# Designing a minibinder against abortive phage infection protein

The target is abortive phage infection protein, or possibly one domain of it.

Target sequence: MTAKNPMQLKAYIKKMAAEKNISAQLVMQNYMLERLLERISVSKYQSNLTLKGGFLISAIVGLDTRATMDLDTTIRGFDVTHDTVRRIFEEIGATPIEDNVKFEVLNTSDIREGDDYPGIRVAMRANYPPLAVPLSVDVTTEDKITPQAIEYTFRLLFEDRTIKIMAYNLETVLAEKLETIVTRGIANTRPRDFYDIYILYQLRGHECDRSVLKSALAETASRRKSLAVMSNYKAVLNTIAESEQMKGFWRKYQKDFDYTKDIDFTDICHLIVQILDEIGFSEIQ

Starting binder: MSEEEEYRERMLEKAYREARRIMRKIHRWLDDDDDDDDDDFDDYEFDEEEEEFMLRYAIAAYR

This is the structural model for those sequences.
Amino acid sequence: MTAKNPMQLKAYIKKMAAEKNISAQLVMQNYMLERLLERISVSKYQSNLTLKGGFLISAIVGLDTRATMDLDTTIRGFDVTHDTVRRIFEEIGATPIEDNVKFEVLNTSDIREGDDYPGIRVAMRANYPPLAVPLSVDVTTEDKITPQAIEYTFRLLFEDRTIKIMAYNLETVLAEKLETIVTRGIANTRPRDFYDIYILYQLRGHECDRSVLKSALAETASRRKSLAVMSNYKAVLNTIAESEQMKGFWRKYQKDFDYTKDIDFTDICHLIVQILDEIGFSEIQ
Amino acid sequence: MSEEEEYRERMLEKAYREARRIMRKIHRWLDDDDDDDDDDFDDYEFDEEEEEFMLRYAIAAYR
Repeated sequence: MTAKNPMQLKAYIKKMAAEKNISAQLVMQNYMLERLLERISVSKYQSNLTLKGGFLISAIVGLDTRATMDLDTTIRGFDVTHDTVRRIFEEIGATPIEDNVKFEVLNTSDIREGDDYPGIRVAMRANYPPLAVPLSVDVTTEDKITPQAIEYTFRLLFEDRTIKIMAYNLETVLAEKLETIVTRGIANTRPRDFYDIYILYQLRGHECDRSVLKSALAETASRRKSLAVMSNYKAVLNTIAESEQMKGFWRKYQKDFDYTKDIDFTDICHLIVQILDEIGFSEIQ
Repeated sequence: MSEEEEYRERMLEKAYREARRIMRKIHRWLDDDDDDDDDDFDDYEFDEEEEEFMLRYAIAAYR
């Protein structure tokens, strides 16, 4: 059951924030992202858009265990152009759902990553008077998900029901993070990449198929032309673990996110080497 | 810096300030502080995820 008015929504948000010991703003943001995600789930684009990144990880491990503020998606079956992406998200936003939220696409902009397939960032507004909640959705061209995308059952925040969203599988999430960490080395300025591997492996490592992870990592590294760098992962991770700059980024991340306070950075670096050893990645040329 | 780059920087700065204002308004609404404290303009403390979000959003909304 969706909130019927702004005061009811505020009460739901404040209750959840108190129960989870997280900010009400974070809950509000994720509620509005969920309102968009439900529209995707019932739209004709449900099978074309695949969820990835921090929102997916947050859904897997919990919002109080991994904070997230926007959506990352890939799309297949369409050229990723400003006109096409704007039209798709305008159509998604107009999907009729009885939640008193009205979506508006404000603008689109190019994003740059290190990929061959640049993406588009969609700036949106979730209007729920008296509020206009800003939303951001990244859309990139889907390349390949090894072995394939899954249909993820996403639980709603304030209702005892679920929606079905296409998403990256666990092995692809881990593979992309592992490849990024090794290839960026001490140039990596994002401690959450390290945290994401740690928490996903701690909570869902038993569900991770070693051969699928190896294949996903090999595919990602081959596509990004990083196989040679990846073979040197032990030396790279040892350098990362000893870097005062990297330790500094981690300490700052710990100050911002209480759920990381008892996790040692060097232990994460050792875990990454262990994962790469266990899948036999050193055997890949 | 070219005139084009100066204009772009001003528009991005304006967009970022608007994003901060909107986010602060949402925080106040959630805290039942409906208002009238004009000293809470730009010194509200946002966490790192919120700061990064506001910048990404401003860049995307910038014209």

All structures and outcomes here are computed rather than measured, with each effect judged by comparing predicted interfaces.

## 1. H27Y and E49D

What happens when the binder's first helix takes H27Y and its second takes E49D? Predicted binding is essentially unchanged, so the starting design remains the running best. Tyr27 loses the histidine's hydrogen bonds to target Gln25 but still rests against it. Asp49, though shorter than glutamate, keeps the salt bridge to target Arg192 and the contact with Phe257.

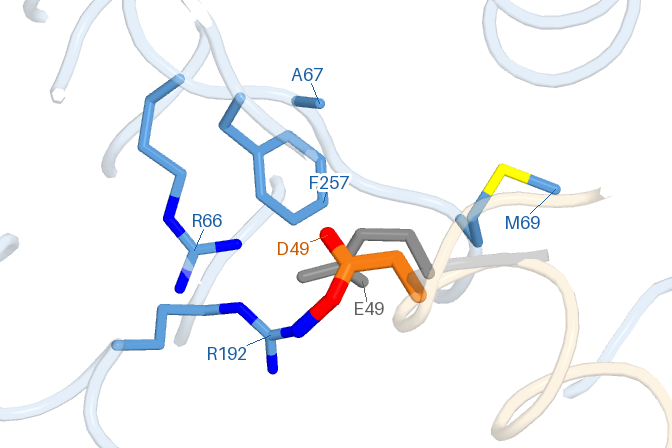
E49D near target Arg192 and Phe257, with the old side chain gray, the new one orange and target residues blue. Here and below, any dashes link polar atoms that lie close in one sampled model; only those that persist from model to model count as bonds in the text.

## 2. E52Q and F53Y

How does the second helix respond to E52Q and F53Y? The mutant is predicted to bind far worse and is dropped. Neutral Gln52 loses the salt bridge to target Arg192. Tyr53 stays against target Met69, Asp70 and Pro134, adding hydrogen bonds to Gln29 and the backbone of Pro134 and Leu135. Burying a hydroxyl may cost more than those bonds repay, but the lost charge could also matter.

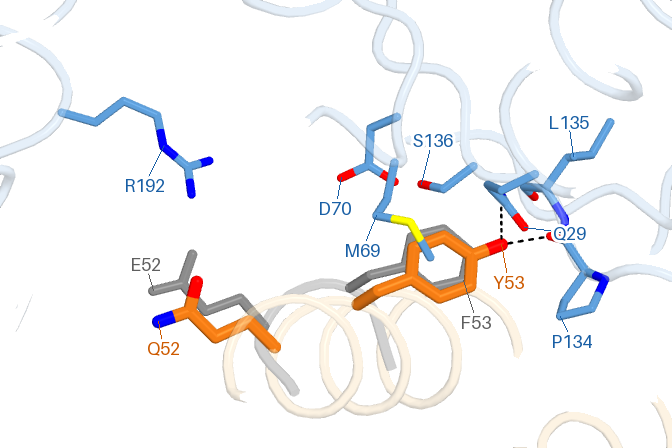
F53Y and E52Q with target Gln29, Met69, Asp70, Pro134 and Arg192.

## 3. I22M and I59V

What follows from replacing an isoleucine in each helix, with I22M and I59V? The pair is predicted to strengthen binding, and both replacements enter the running best. Ile22 lies against target Pro134, while the longer, flexible Met22 also reaches Ala132. Position 59 only grazes target Ser109 either way. Wider nonpolar coverage by Met22 is the likelier explanation, though neither replacement is tested alone.

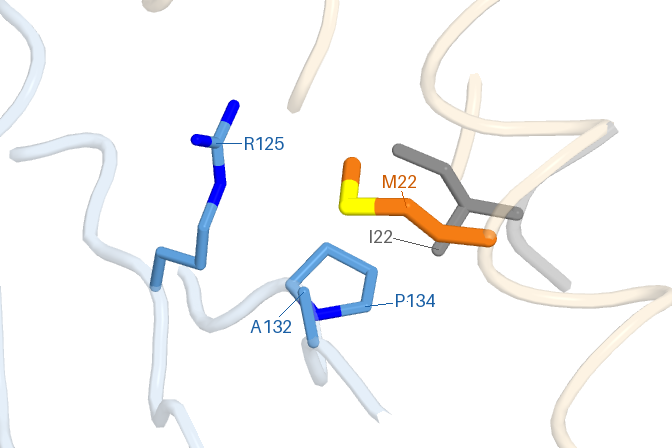
I22M beside target Arg125, Ala132 and Pro134.

## 4. A60M and Y62V

Near the binder's C-terminus, what do A60M and Y62V do? They are predicted to weaken binding sharply and are discarded. Met60 keeps alanine's contacts with target Arg121 and Ala123, reaches Ser136 and makes a backbone hydrogen bond to Asn107. Loop position 62 hardly meets target Asn107 with either side chain. The contacts do not explain the loss, although methionine might crowd the helix end.

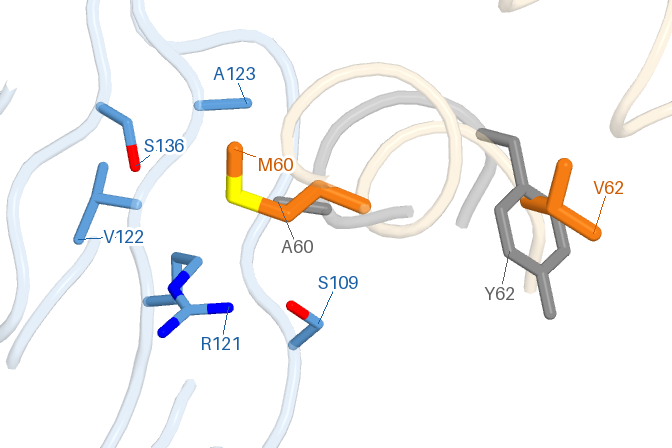
A60M and Y62V near target Ser109, Arg121, Ala123 and Ser136.

## 5. M23L and Y57W

Does combining M23L in the first helix with Y57W in the second matter? By the score it is a tie, and the running best stands. Leu23 keeps methionine's contact with target Pro134 but loses Gln25. Like tyrosine, Trp57 covers target Ala123, Pro134 and Leu135 and hydrogen-bonds to the Met124 backbone. It also reaches Leu106 and bonds to the Leu135 backbone. A gain and a loss may be cancelling.

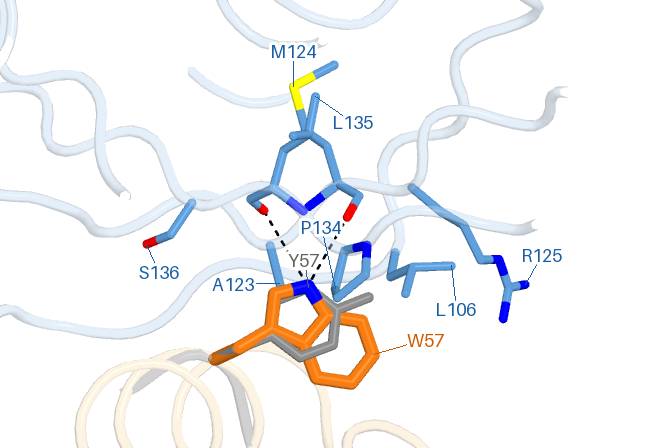
Y57W among target Leu106, Ala123, Met124, Pro134 and Leu135.

## 6. Y57L and R63N

What about Y57L together with R63N at the binder's last residue? This mutant is far inferior by the score and is set aside. Leu57 retains only target Pro134, losing Ala123, Leu135 and the hydrogen bond to Met124. Asn63 settles against target Ser109, whereas arginine merely brushes Asn107. The strands under position 57 probably need a broad ring with a hydrogen-bond donor, which tyrosine and tryptophan both supply.

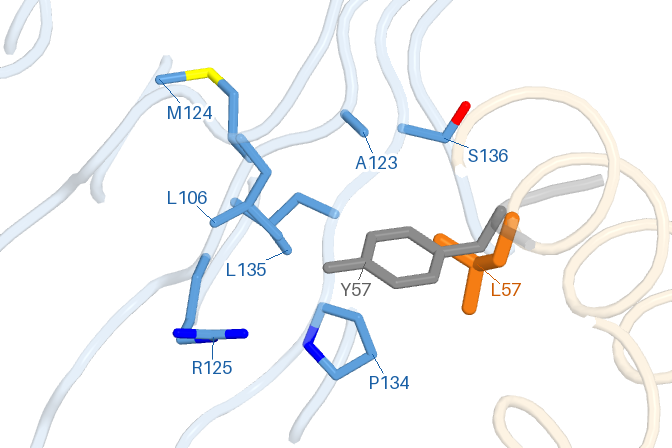
Y57L facing target Ala123, Met124, Pro134 and Leu135.

## 7. R56E and V59T

How does the second helix take the charge reversal R56E alongside V59T? Predicted binding holds level, and neither is kept. Arg56 forms a salt bridge with target Asp70 but sits near the positive Arg121. Glu56 gives up that bridge and faces like charge at Asp70 instead. Thr59 adds hydrogen bonds to target Ser109 and Arg121. With both charges nearby, this site may favor neither sign, or threonine may offset a loss.

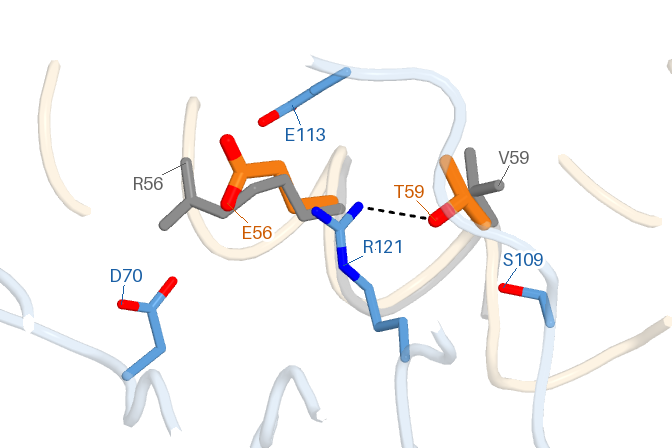
R56E and V59T with target Asp70, Ser109 and Arg121.

## 8. W29Q and L30E

What if the first helix ends in polar residues, through W29Q and L30E? The mutant is predicted to bind much worse and is rejected. In the running best, Trp29 lies against target Pro6, Lys10, Met28, Pro130 and Leu131, while Leu30 meets Ile13, Ala24 and Gln25. The mutant cannot be placed reliably, so its contacts are unknown. The pair probably removes a hydrophobic anchor.

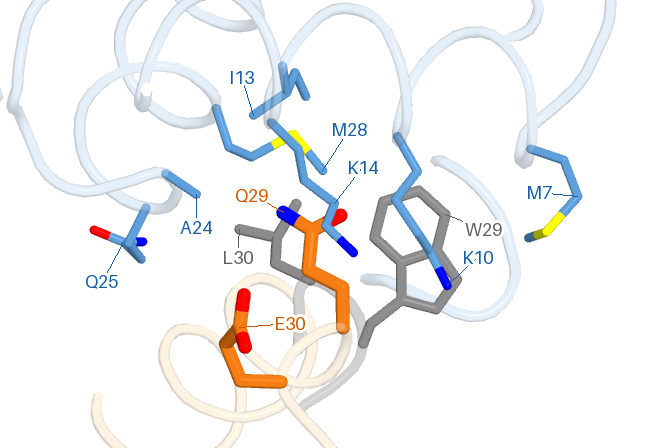
W29Q and L30E, laid onto the earlier design's pose, near target Lys10, Ile13, Ala24 and Met28.

## 9. E48A and E50L

What comes of removing acidic groups from the second helix with E48A and E50L? The score shows no clear difference, so the running best stays. Ala48 loses the salt bridge to target Lys252 but also escapes the like charge of Asp256. Leu50 packs against target Gln25 and Met69, which glutamate only skims. These exchanges may balance, and neither acid appears essential.

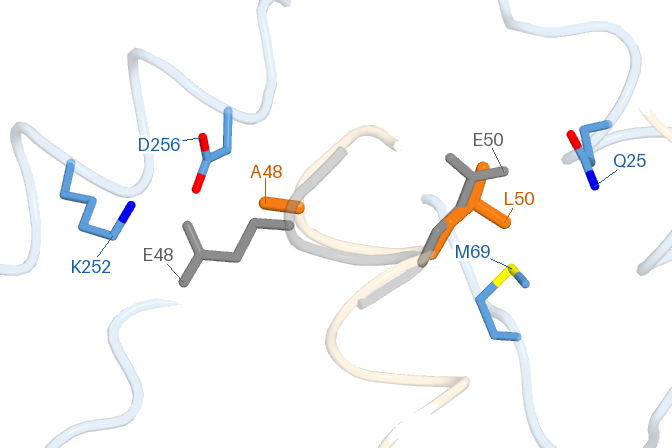
E48A and E50L with target Gln25, Met69, Lys252 and Asp256.

## 10. M22F and H27T

How do M22F and H27T affect the first helix's fit? Together they are predicted to weaken binding greatly, and both are dropped. Phe22 keeps target Pro134 but trades Ala132 for Arg125. Thr27 hydrogen-bonds to target Gln25 in place of histidine's packing. A rigid ring may fit less well than methionine, or β-branched threonine may unsettle the helix.

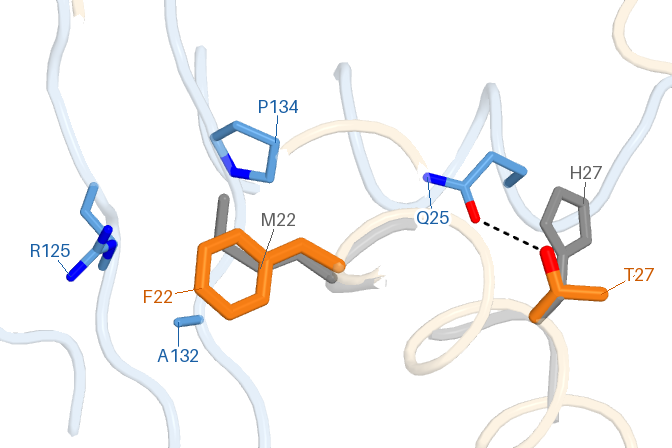
M22F and H27T near target Gln25, Arg125, Ala132 and Pro134.

## 11. H27Q and L30Y

In the same helix, what is the effect of H27Q and L30Y? The mutant is markedly inferior by the score and goes no further. Gln27 almost loses touch with target Gln25. Tyr30 keeps target Ile13 and Ala24 but exchanges Gln25 for Lys14, where it adds a backbone hydrogen bond. Since tyrosine is tolerated at 27, a ring against Gln25 may matter, although Tyr30 could simply be too bulky.

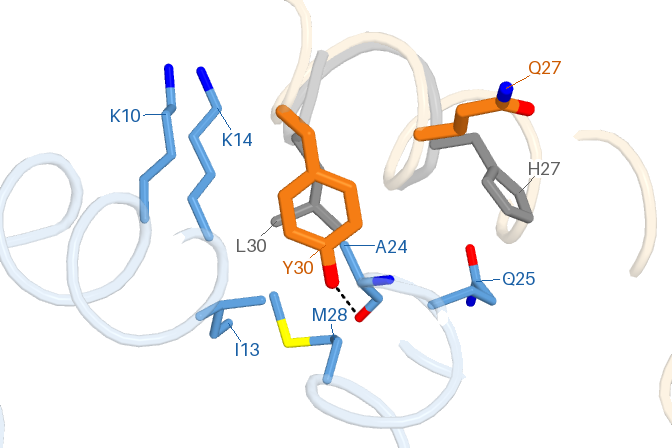
L30Y and H27Q beside target Ile13, Lys14, Ala24 and Gln25.

## 12. E49M and Y57W

What happens when Y57W is paired with E49M in the second helix? This mutant is predicted to bind better and becomes the running best. Met49 gives up the salt bridge to target Arg192, keeps Met69 and Phe257, and gains Leu26 and Ala67. These nonpolar neighbors plausibly suit methionine better than an acid. Trp57 again adds target Leu106 and a hydrogen bond to the Leu135 backbone. Its earlier tie came alongside M23L, so either replacement here, or both, could be responsible.

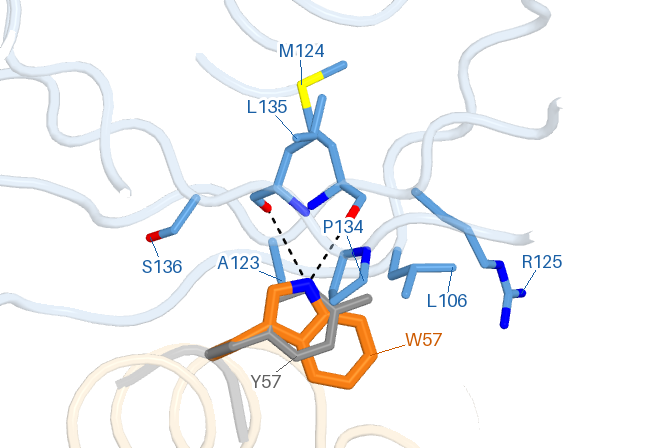
Y57W against target Leu106, Ala123, Met124, Pro134 and Leu135.

## 13. I26T and V59L

Where do I26T in the first helix and V59L in the second lead? Predicted binding weakens drastically, and the running best is retained. Ile26 nestles among target Gln25, Met28, Leu131 and Val133, while Val59 scarcely reaches Ser109. No dependable pose emerges for the mutant. Putting a smaller, polar threonine into that largely hydrophobic patch is the likelier cause, though it is not isolated.

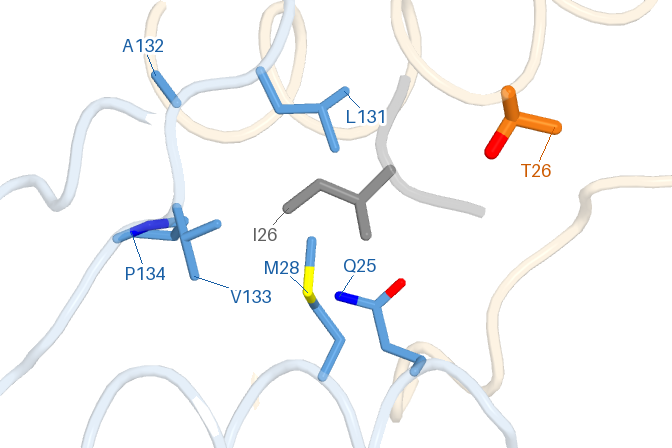
I26T, laid onto the earlier design's pose, near target Gln25, Met28, Leu131 and Val133.

## 14. E52D and V59I

What do the conservative replacements E52D and V59I change in the second helix? The mutant is predicted to bind about equally well and is not adopted. Neither acid at 52 holds a lasting target contact in this background, and Ile59, like valine, only grazes target Ser109. Restoring isoleucine at no evident cost supports Met22 as the source of the earlier gain.

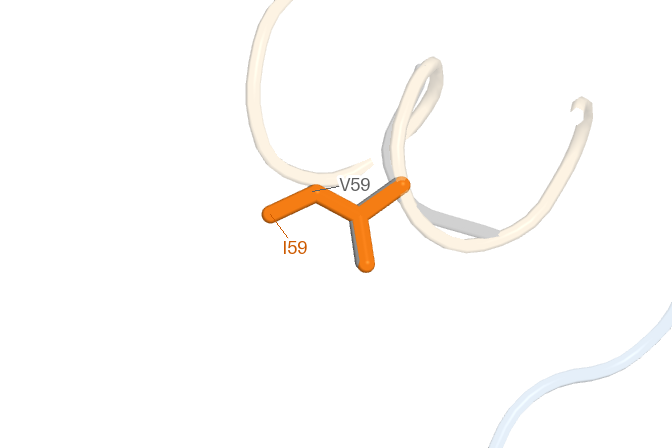
V59I, with no target residue close enough to be drawn.

## What this target wants from a binder

The best design overall is mutant 12, carrying I22M, E49M, Y57W and I59V. It has a confidently modelled interface and is predicted to bind better than the start.

Final binder: MSEEEEYRERMLEKAYREARRMMRKIHRWLDDDDDDDDDDFDDYEFDEMEEEFMLRWAVAAYR

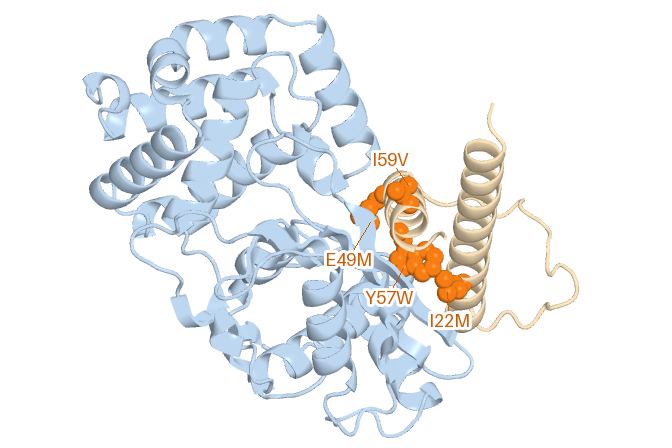
The final complex, with the target pale blue, the binder pale orange and side chains that differ from the start as orange spheres.

The predictions favor hydrophobic contacts from both helices. In the first, binder Met22 covers target Ala132 and Pro134, Ile26 sits against Met28, Leu131 and Val133, and Trp29 and Leu30 cover the surface around Pro6, Ile13 and Ala24. A ring at binder position 27 appears to suit target Gln25.

In the second, they favor methionine at 49 against target Leu26, Met69 and Phe257, phenylalanine at 53 beside Met69 and Pro134, and a large, hydrogen-bonding aromatic at 57 over Ala123 and Leu135. The charges at binder positions 48, 50 and 56 seem negotiable.

The predictions disfavor polar residues at binder positions 26, 29 and 30, leucine at 57, and added bulk such as Phe22, Tyr30, Tyr53 or Met60. Each of these warnings rests on paired replacements, so the individual blame remains an inference.